These notes follow one nanobody, a single-domain antibody fragment of 118 residues, as mutations were tried against one protein. The target was a nuclear transport factor 2 family protein from Actinomycetota, and the sequence shown may be one domain of a longer chain. Members of this family typically fold into a curved β-sheet with helices packed against it.

Target sequence: MVEHPHAQLIREFHDSQNLFYAGGDQSPVAALLTPDVTWHVPGHSAVAGDYHGRDEVLRYFAARRERANGILRINVRDVLPDDERAVILAEGHASTGGGASSWRSVVIFRMSGGRIAECWVHPYDQTVYDEIWF

Starting binder sequence: QVQLVESGGGLVQPGGSLRLSCVDSRSVFSYALMNWYRQAPGKERELVAALFDDGSTKYADSVKGRFTISRDNAKNTVYLQMRDLKPEDTAVYYCNLLARDEYGRGPWGQGTQVTVSS

Co-folded model of the target and the binder:
């Protein structure tokens, strides 16, 4: 079955991101981001904020990897793409200083030129998300 | 009501071995993530070993090659096999198990003391 190109991109992005989280190189993830990419992480956790440009976004990913001791995976449950954006239902697992944790999120992506240009993270439960990433 | 019970700790000489056990009373069908942590006096709790549901593992650098995490599905028990123990391994060891359908933080056991005498 052939998926929408933006769904393929989102799956490739998360596969590459999970390899990075497990200790791999950042170059495959970086290649899927526009140079002026932005990432919006809500809440009051240590990783909350708005990240501008590829370097800042990659540092955000690295900060999450470090906090999770390299025990971090994002599982994509559903992808709802169109020609401009994609909405996903995602489930995360991590082993931080607070122990093993799981969370769910709605994540919204905007694409440009076959790459991710913008991302909005919306946890199902912001309080739980903040506790995990505190 | 305690859900996770660690056992198998004790006093051991440097170079010795111990096997820690974690029994889960929750009758969990499957785990997303299984961990051992440890906390030495005056230190922060640190991850020692992790086991994913697909069988992949990760270890802290300080124990790599010496410790092995495993699971016995028939007994619903998670193990930490510790070999070549060093005084630096002295700590309370905690298991921390996340069930597949569990969201938020997984539960902790009460811990088991491991003391490696110099």
């Amino acid at each position: 079955m052939v998926e929408h190109p933006h769904a393929q991109l989102i799956r490739e992005f998360h596969d590459s991101q999970n390899l990075f989280y497990a200790g791999g190189d950042q170059s495959p993830v970086a290649a899927l981001l526009t140079p002026d990419v932005t990432w919006h992480v809500p809440g009051h956790s240590a990783v909350a904020g708005d990240y501008h440009g590829r370097d800042e976004v990659l540092r955000y990913f690295a900060a999450r990897r470090e906090r999770a001791n390299g025990i971090l995976r994002i599982n994509v449950r559903d992808v709802l793409p169109d020609d401009e954006r994609a909405v996903i239902l995602a489930e995360g697992h991590a082993s931080t200083g607070g122990g093993a944790s799981s969370w769910r999120s709605v994540v919204i992506f905007r694409m440009s030129g076959g790459r991710i240009a913008e991302c909005w993270v919306h946890p199902y439960d912001q309080t739980v998300y903040d506790e995990i990433w505190f | 009501q305690v859900q996770l019970v660690e056992s198998g700790g004790g006093l051991v000489q440097p170079g010795g071995s111990l096997r820690l056990s974690c029994v889960d009373s929750r009758s969990v069908f499957s785990y997303a993530l299984m961990n051992w942590y440890r906390q030495a006096p005056g230190k922060e709790r640190e991850l020692v070993a992790a086991l994913f549901d697909d069988g992949s593992t990760k270890y802290a650098d300080s124990v790599k090659g010496r410790f092995t995490i495993s699971r016995d599905n028939a007994k619903n028990t998670v193990y930490l096999q510790m070999r070549d123990l060093k005084p630096e391994d002295t700590a309370v060891y905690y298991c921390n198990l996340l069930a597949r359908d569990e969201y938020g933080r997984g539960p902790w056991g009460q811990g088991t003391q491991v003391t490696v005498s110099s």

Residues are numbered sequentially along each chain, so binder numbers do not follow an antibody numbering scheme. The structures and the changes in binding described here were all computed; none was measured.

The site on the target was mostly sheet. Strand residues L72, R73, R77, E91, H93, A94, S95, A100, S101, S102 and R104 made up much of it. A loop from T96 to G99 joined two of those strands, and a second loop held N69, G70 and I71. Helical residues, including A22, V128, E131 and I132, lay at the margins. The surface therefore offered a greasy patch around I71, exposed strand backbone near A100 and S102, and charges at R73, E91 and R104.

The starting binder used all three CDRs. In CDR1, A32 lay against target H93, L33 covered I71, A94, S95 and A100, and N35 hydrogen-bonded to S95. In CDR2, A50 and F52 sat on I71, and D54 formed a salt bridge with R73. In CDR3, N96 and L98 met the target around G99 to S102, Y103 reached E91 and R104, and G104 and G106 paired backbone to backbone with S102 and A100. Framework residues Y37, L47 and W108 added contacts at the edges.

In each trial one mutation was made on the parent, meaning the best design so far, and the result was compared with that parent.

The first trial was G104P, in CDR3. Once the G104P variant was adopted, the binder was predicted to bind the target about as before, so the parent stayed unchanged. G104 had paired through its backbone with target S102. P104 kept that pairing and added a contact with V128 on the target's helix. Elsewhere, binder R105 lost its hydrogen bond to the backbone of E131, and L98 and Y103 each gave up a contact. The new greasy contact may simply have offset those losses.

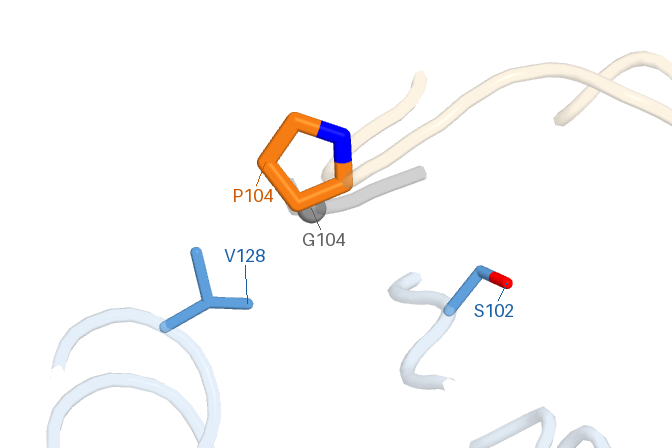
The G104P mutation in close-up, with the old binder side chain in gray, the new one in orange, and target residues S102 and V128 in blue. Dashes in these pictures mark polar contacts in a single prediction; the text goes by what most predictions agree on, which may be fewer bonds.

The next trial was N96D, also in CDR3. Once N96D was made, the binder was predicted to grip the target far more loosely than the parent did, and it was not carried forward. N96 had rested on target G99 and hydrogen-bonded to the backbone of A100. D96 kept the hydrogen bond but touched A100 instead of G99, and binder R105 again lost its bond to E131. The two side chains are close in size, so the added negative charge was probably what this spot disfavored.

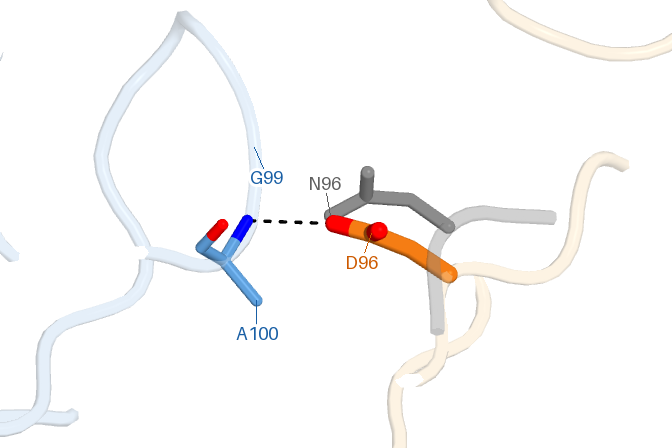
The N96D mutation, shown with target residues G99 and A100.

The third trial returned to position 104 with G104A. Basically, G104A was predicted to push binding downward, by a plain margin, and the parent was kept. Like G104, A104 paired backbone to backbone with target S102, and no other contact was seen to change. The contacts do not explain the loss.

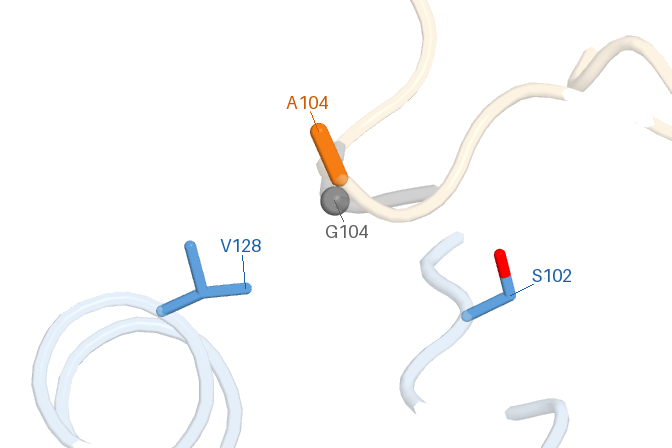
The G104A mutation, shown with target residues S102 and V128.

Next came L98P, in the middle of CDR3. The model suggested that L98P left affinity for the target much lower than before, so the parent stood. L98 had covered target A100, S101 and S102, while P98 touched only A100. Nearby, binder L33 shifted, losing S95 and A100 and picking up H93. A likely reason is that proline, smaller and more rigid than leucine, left part of this strand uncovered.

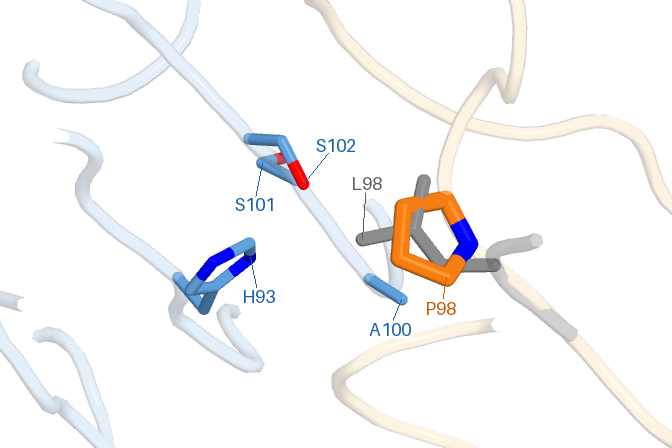
The L98P mutation, shown with target residues H93, A100, S101 and S102.

The fifth trial was G106D, near the end of CDR3. Variant G106D, predicted verdict: strongly destabilizing for binding. The parent was retained. G106 had paired backbone to backbone with target A100; D106 lost that pairing and hardly met A100 at all. Binder L33 and L98 also came away from A100, and R105 lost its bond to the backbone of E131. The lost backbone pairing probably accounts for much of the damage, since nothing of similar strength replaced it.

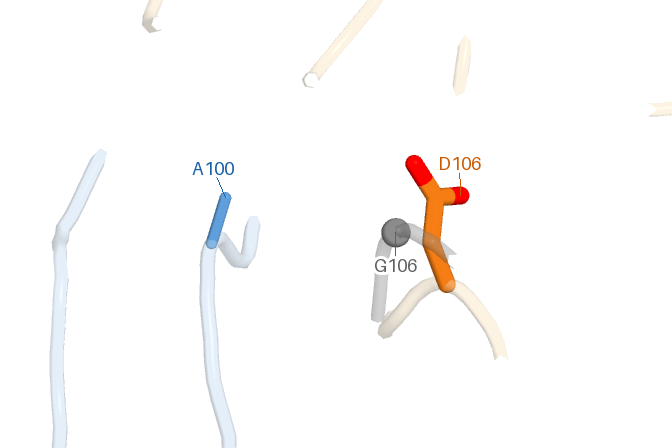
The G106D mutation, shown with target residue A100.

The sixth trial moved to CDR1 with N35R. Once the N35R variant was adopted, the binder was predicted to bind the target far more loosely, and the parent did not change. N35 had hydrogen-bonded to target S95. For R35 the model gave no placement that could be trusted, so its new contacts cannot be described. Arginine is much longer than asparagine and carries a positive charge, and it may not have fitted in the same space.

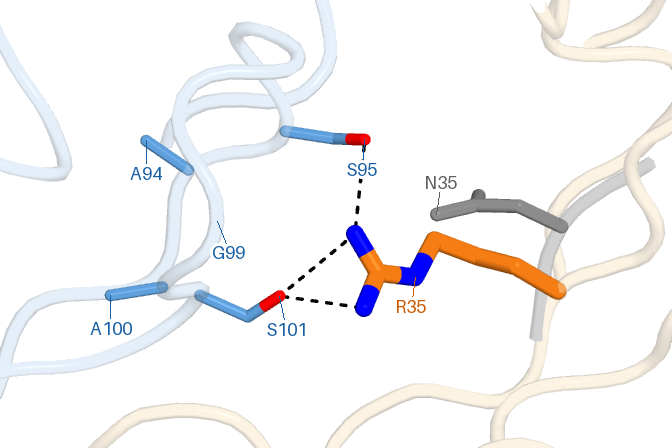
The N35R mutation, shown with target residues A94, S95, G99, A100 and S101.

Next was A50M, in CDR2. Once A50M was made, the binder was predicted to grip the target more loosely than the parent did, and the mutation was dropped. Both A50 and M50 lay against target I71. With methionine there, however, binder L33 lost its contacts with I71 and S95, and L47 lost N69. The longer side chain probably crowded its neighbors, costing more greasy contact than it supplied.

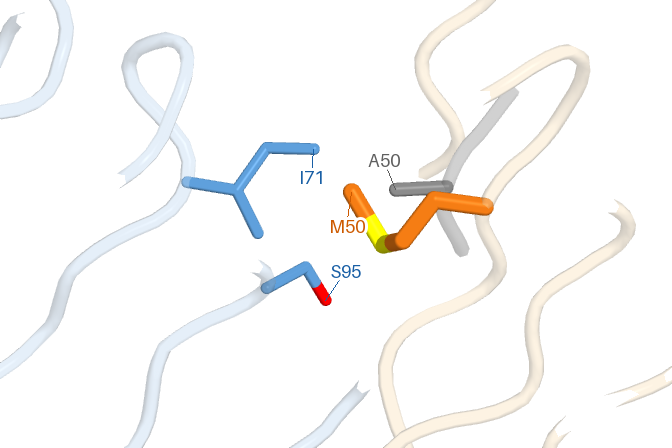
The A50M mutation, shown with target residues I71 and S95.

The eighth trial was Y103W, in CDR3. Basically, Y103W was predicted to push binding nowhere, and the parent remained in place. Y103 had hydrogen-bonded to target E91 and packed on E91, S102 and R104. W103 lost the hydrogen bond, kept the packing, and added a contact with the target's own W103, which happens to share its number. The extra aromatic contact may have paid for the lost hydrogen bond.

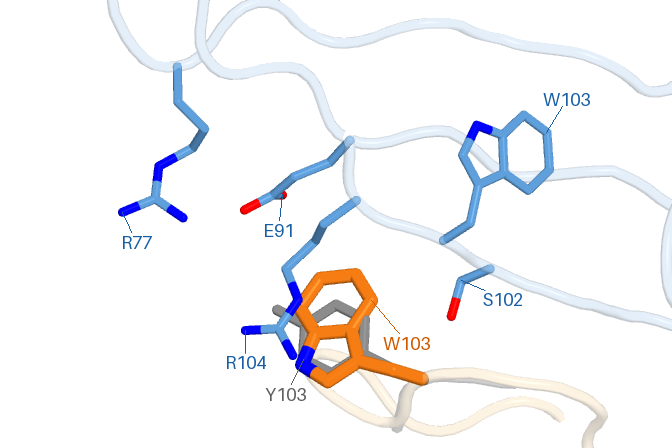
The Y103W mutation, shown with target residues R77, E91, S102, W103 and R104.

The following trial was A32I, in CDR1. The model suggested that A32I left affinity for the target higher than before, by a plain margin, and this variant became the new parent. A32 had touched target H93, and I32 touched the same residue; no other contact was seen to change. The likely gain was in extent, since isoleucine has more greasy surface than alanine to lay against the histidine ring.

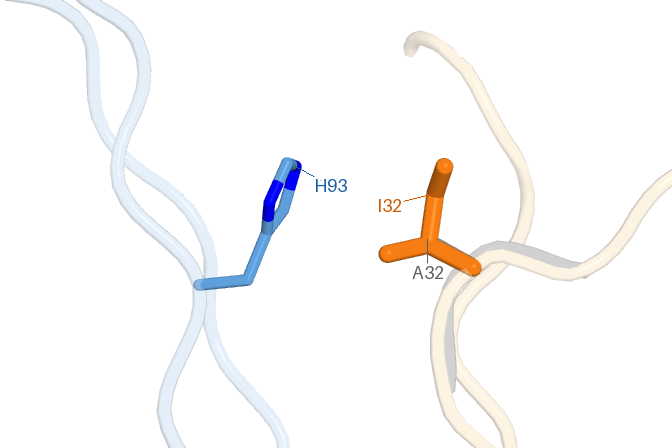
The A32I mutation, shown with target residue H93.

With I32 in place, the tenth trial was F52W, in CDR2. Variant F52W, predicted verdict: stabilizing for binding, again by a plain margin. It was carried forward, giving a parent with both I32 and W52. F52 had packed on target I71 and R73. W52 kept both and also reached L72 and H93. Tryptophan's larger aromatic surface probably let it cover more of this mixed patch of greasy, charged and aromatic side chains.

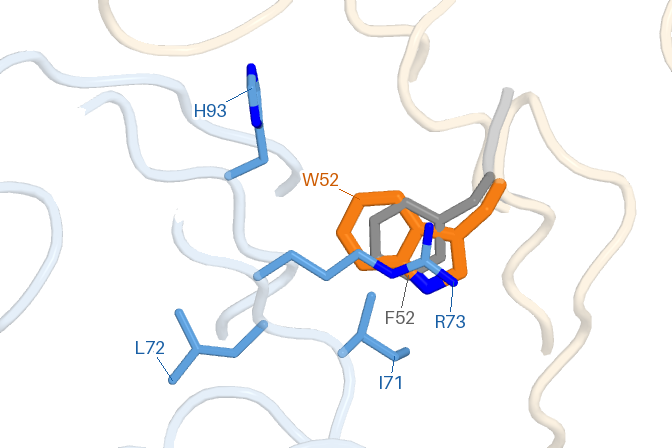
The F52W mutation, shown with target residues I71, L72, R73 and H93.

Y103W was then tried again, now on the new parent. Once the Y103W variant was adopted, the binder was predicted to bind the target about as before, and the parent was left alone. As in the earlier test, W103 gave up the hydrogen bond to target E91 while packing on E91, S102, R104 and the target's W103. This time binder R105 gained a hydrogen bond to the backbone of G98, and L33 lost A100. Aromatic packing again seemed to stand in for the tyrosine's hydrogen bond.

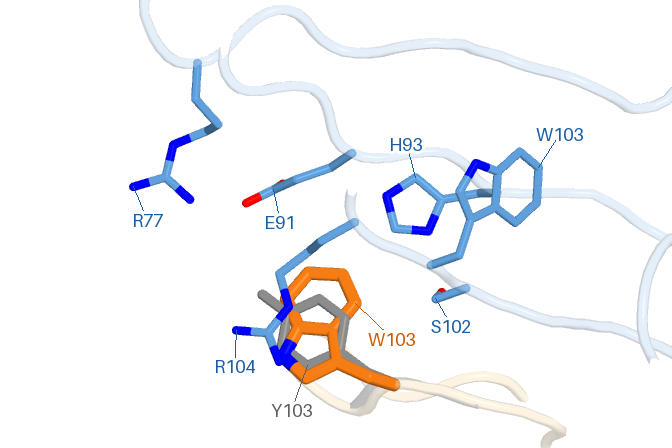
The Y103W mutation on the later parent, shown with target residues R77, E91, H93, S102, W103 and R104.

The twelfth trial was G104F. Once G104F was made, the binder was predicted to grip the target about as tightly as the parent did, so there was no change of parent. F104 preserved the backbone pairing with target S102 and spread over V128, E131 and I132 on the helix. In exchange, the backbone hydrogen bond from binder E102 to S102 was lost, as were L98's contact with S102 and Y103's packing on E91. The new helix contacts probably did no more than balance what the strand side lost.

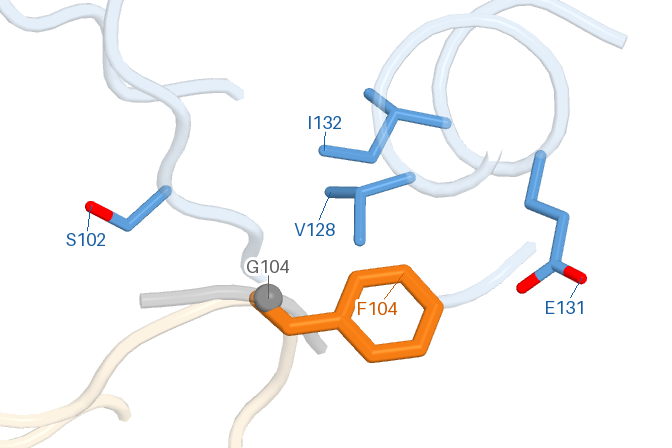
The G104F mutation, shown with target residues S102, V128, E131 and I132.

Next was L98W. Basically, L98W was predicted to push binding sharply downward, and the parent was kept. W98 still lay on target A100, S101 and S102, just as L98 had, while binder L33 lost its contact with A100. The listed contacts only partly explain so large a loss. Tryptophan is much bulkier than leucine, and may have been too big for the space.

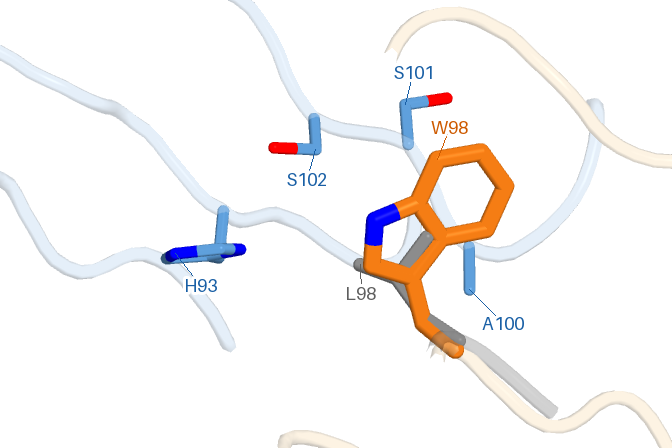
The L98W mutation, shown with target residues H93, A100, S101 and S102.

The fourteenth trial was I32L, at the CDR1 position changed earlier. The model suggested that I32L left affinity for the target where it was, and I32 stayed in the parent. Both side chains packed on target H93. Isoleucine and leucine are equal in size and similarly greasy, which fits the small difference.

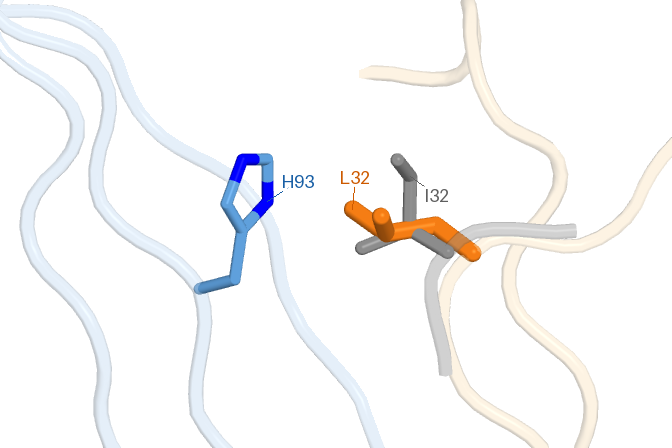
The I32L mutation, shown with target residue H93.

Next came N96F. Variant N96F, predicted verdict: destabilizing for binding, by a plain margin. The parent was not replaced. N96 had packed on target G99 and hydrogen-bonded to the backbone of A100. F96 packed on G98 and G99 but had no such hydrogen bond. Around it, binder Y37 moved its hydrogen bond from the backbone of T96 to that of G99, R45 gained a contact with G98, and E102 lost its backbone bond to S102. Greasy contact with the glycines probably did not make up for the lost polar bonds.

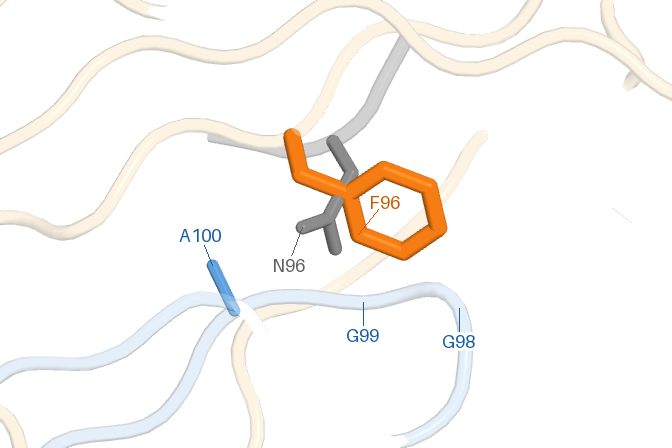
The N96F mutation, shown with target residues G98, G99 and A100.

The sixteenth trial was Y103E. Once the Y103E variant was adopted, the binder was predicted to bind the target about as before, and the parent carried on. Y103's hydrogen bond to target E91 and its packing on E91, S102 and R104 were replaced by a salt bridge with R104 and a hydrogen bond to that residue's backbone. The attraction between opposite charges probably offset the loss of the aromatic ring.

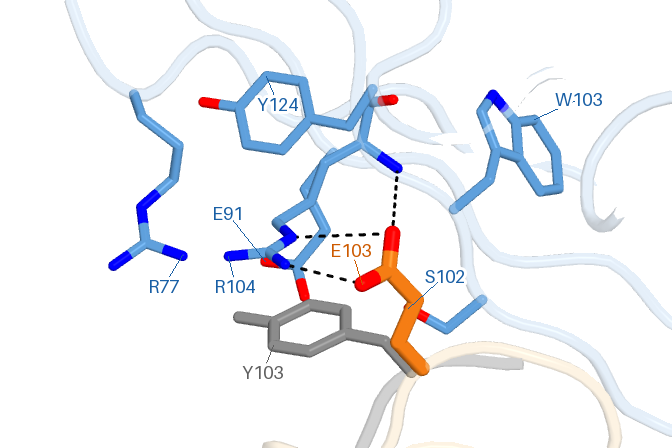
The Y103E mutation, shown with target residues R77, E91, S102, W103, R104 and Y124.

Then came G106I. Once G106I was made, the binder was predicted to grip the target about as tightly as the parent did, and the parent was unchanged. I106 kept the backbone pairing with target A100 and packed on that residue as well. Binder L33 and L98 both lost A100, though L98 gained H93 and R105 gained I132. With the pairing intact, the side-chain gains and losses seem to have roughly cancelled.

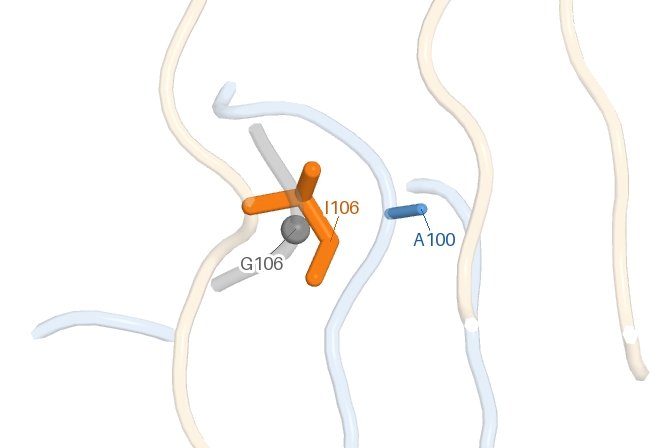
The G106I mutation, shown with target residue A100.

The eighteenth trial was S56W, in CDR2. Basically, S56W was predicted to push binding nowhere, so the parent stood. In that parent, S56 made only marginal contact with target R73. W56 packed on A22, in a helix, instead. A single new contact with a small alanine probably gave the large ring little to gain.

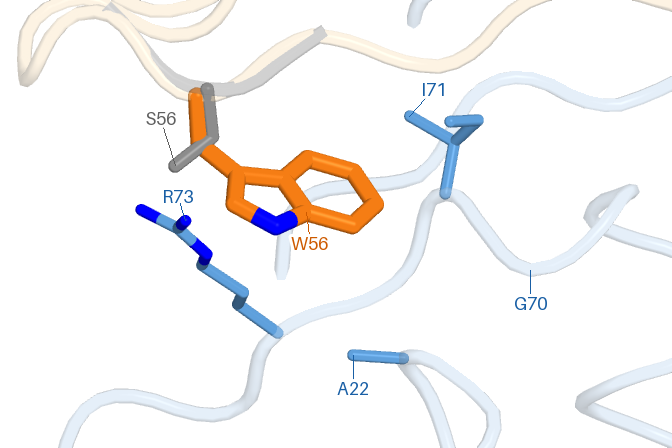
The S56W mutation, shown with target residues A22, G70, I71 and R73.

That was the last trial. The best design was the starting binder with A32I/F52W, and its binding was predicted to be far stronger than that of the start.

Final binder sequence: QVQLVESGGGLVQPGGSLRLSCVDSRSVFSYILMNWYRQAPGKERELVAALWDDGSTKYADSVKGRFTISRDNAKNTVYLQMRDLKPEDTAVYYCNLLARDEYGRGPWGQGTQVTVSS

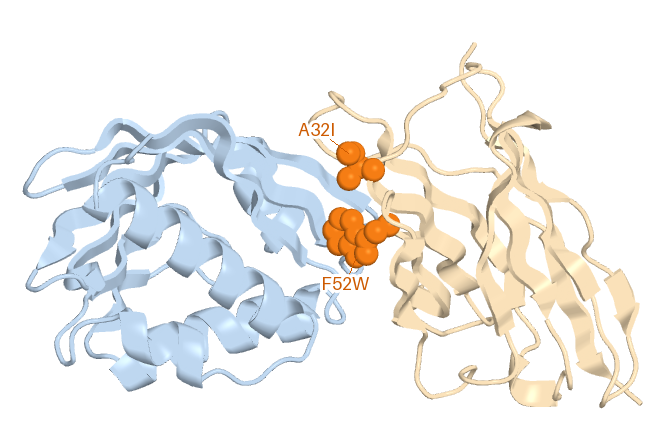
The whole final complex, with the target in pale blue, the binder in pale orange, and the side chains that differ from the start as orange spheres.

What, then, does this target want from a binder? The predictions favor broad greasy and aromatic cover over target H93 and the I71 patch. At position 32, a medium-sized greasy side chain was favored: isoleucine outdid alanine, and leucine matched isoleucine. At position 52, tryptophan was favored over phenylalanine, probably because it spans I71, L72, R73 and H93. Bulk did not help everywhere, though. At position 50, beside the same I71, alanine was favored over methionine, and at position 56 tryptophan gained nothing over serine.

Along the strand from A100 to S102, the predictions favor keeping leucine at position 98, since both the smaller proline and the larger tryptophan were strongly disfavored. Position 96 appears to want a neutral, polar side chain that can bond to the backbone of A100: aspartate kept that bond but added charge, phenylalanine lost it, and both scored worse than asparagine. At position 35, asparagine's bond to S95 is worth keeping, and a long, charged arginine is best avoided.

At position 106, the backbone pairing with A100 seems to matter more than the side chain, because isoleucine kept it and was tolerated while aspartate lost it and was not. Position 104 is less clear. Glycine, proline and phenylalanine came out about equal, yet alanine was worse, although all four kept the pairing with S102. Position 103 was forgiving, with tyrosine, tryptophan and glutamate all predicted to do about equally well by different means. D54, which held its salt bridge with R73 in the start and the final design, was never varied, so keeping it is sensible but untested even in the model.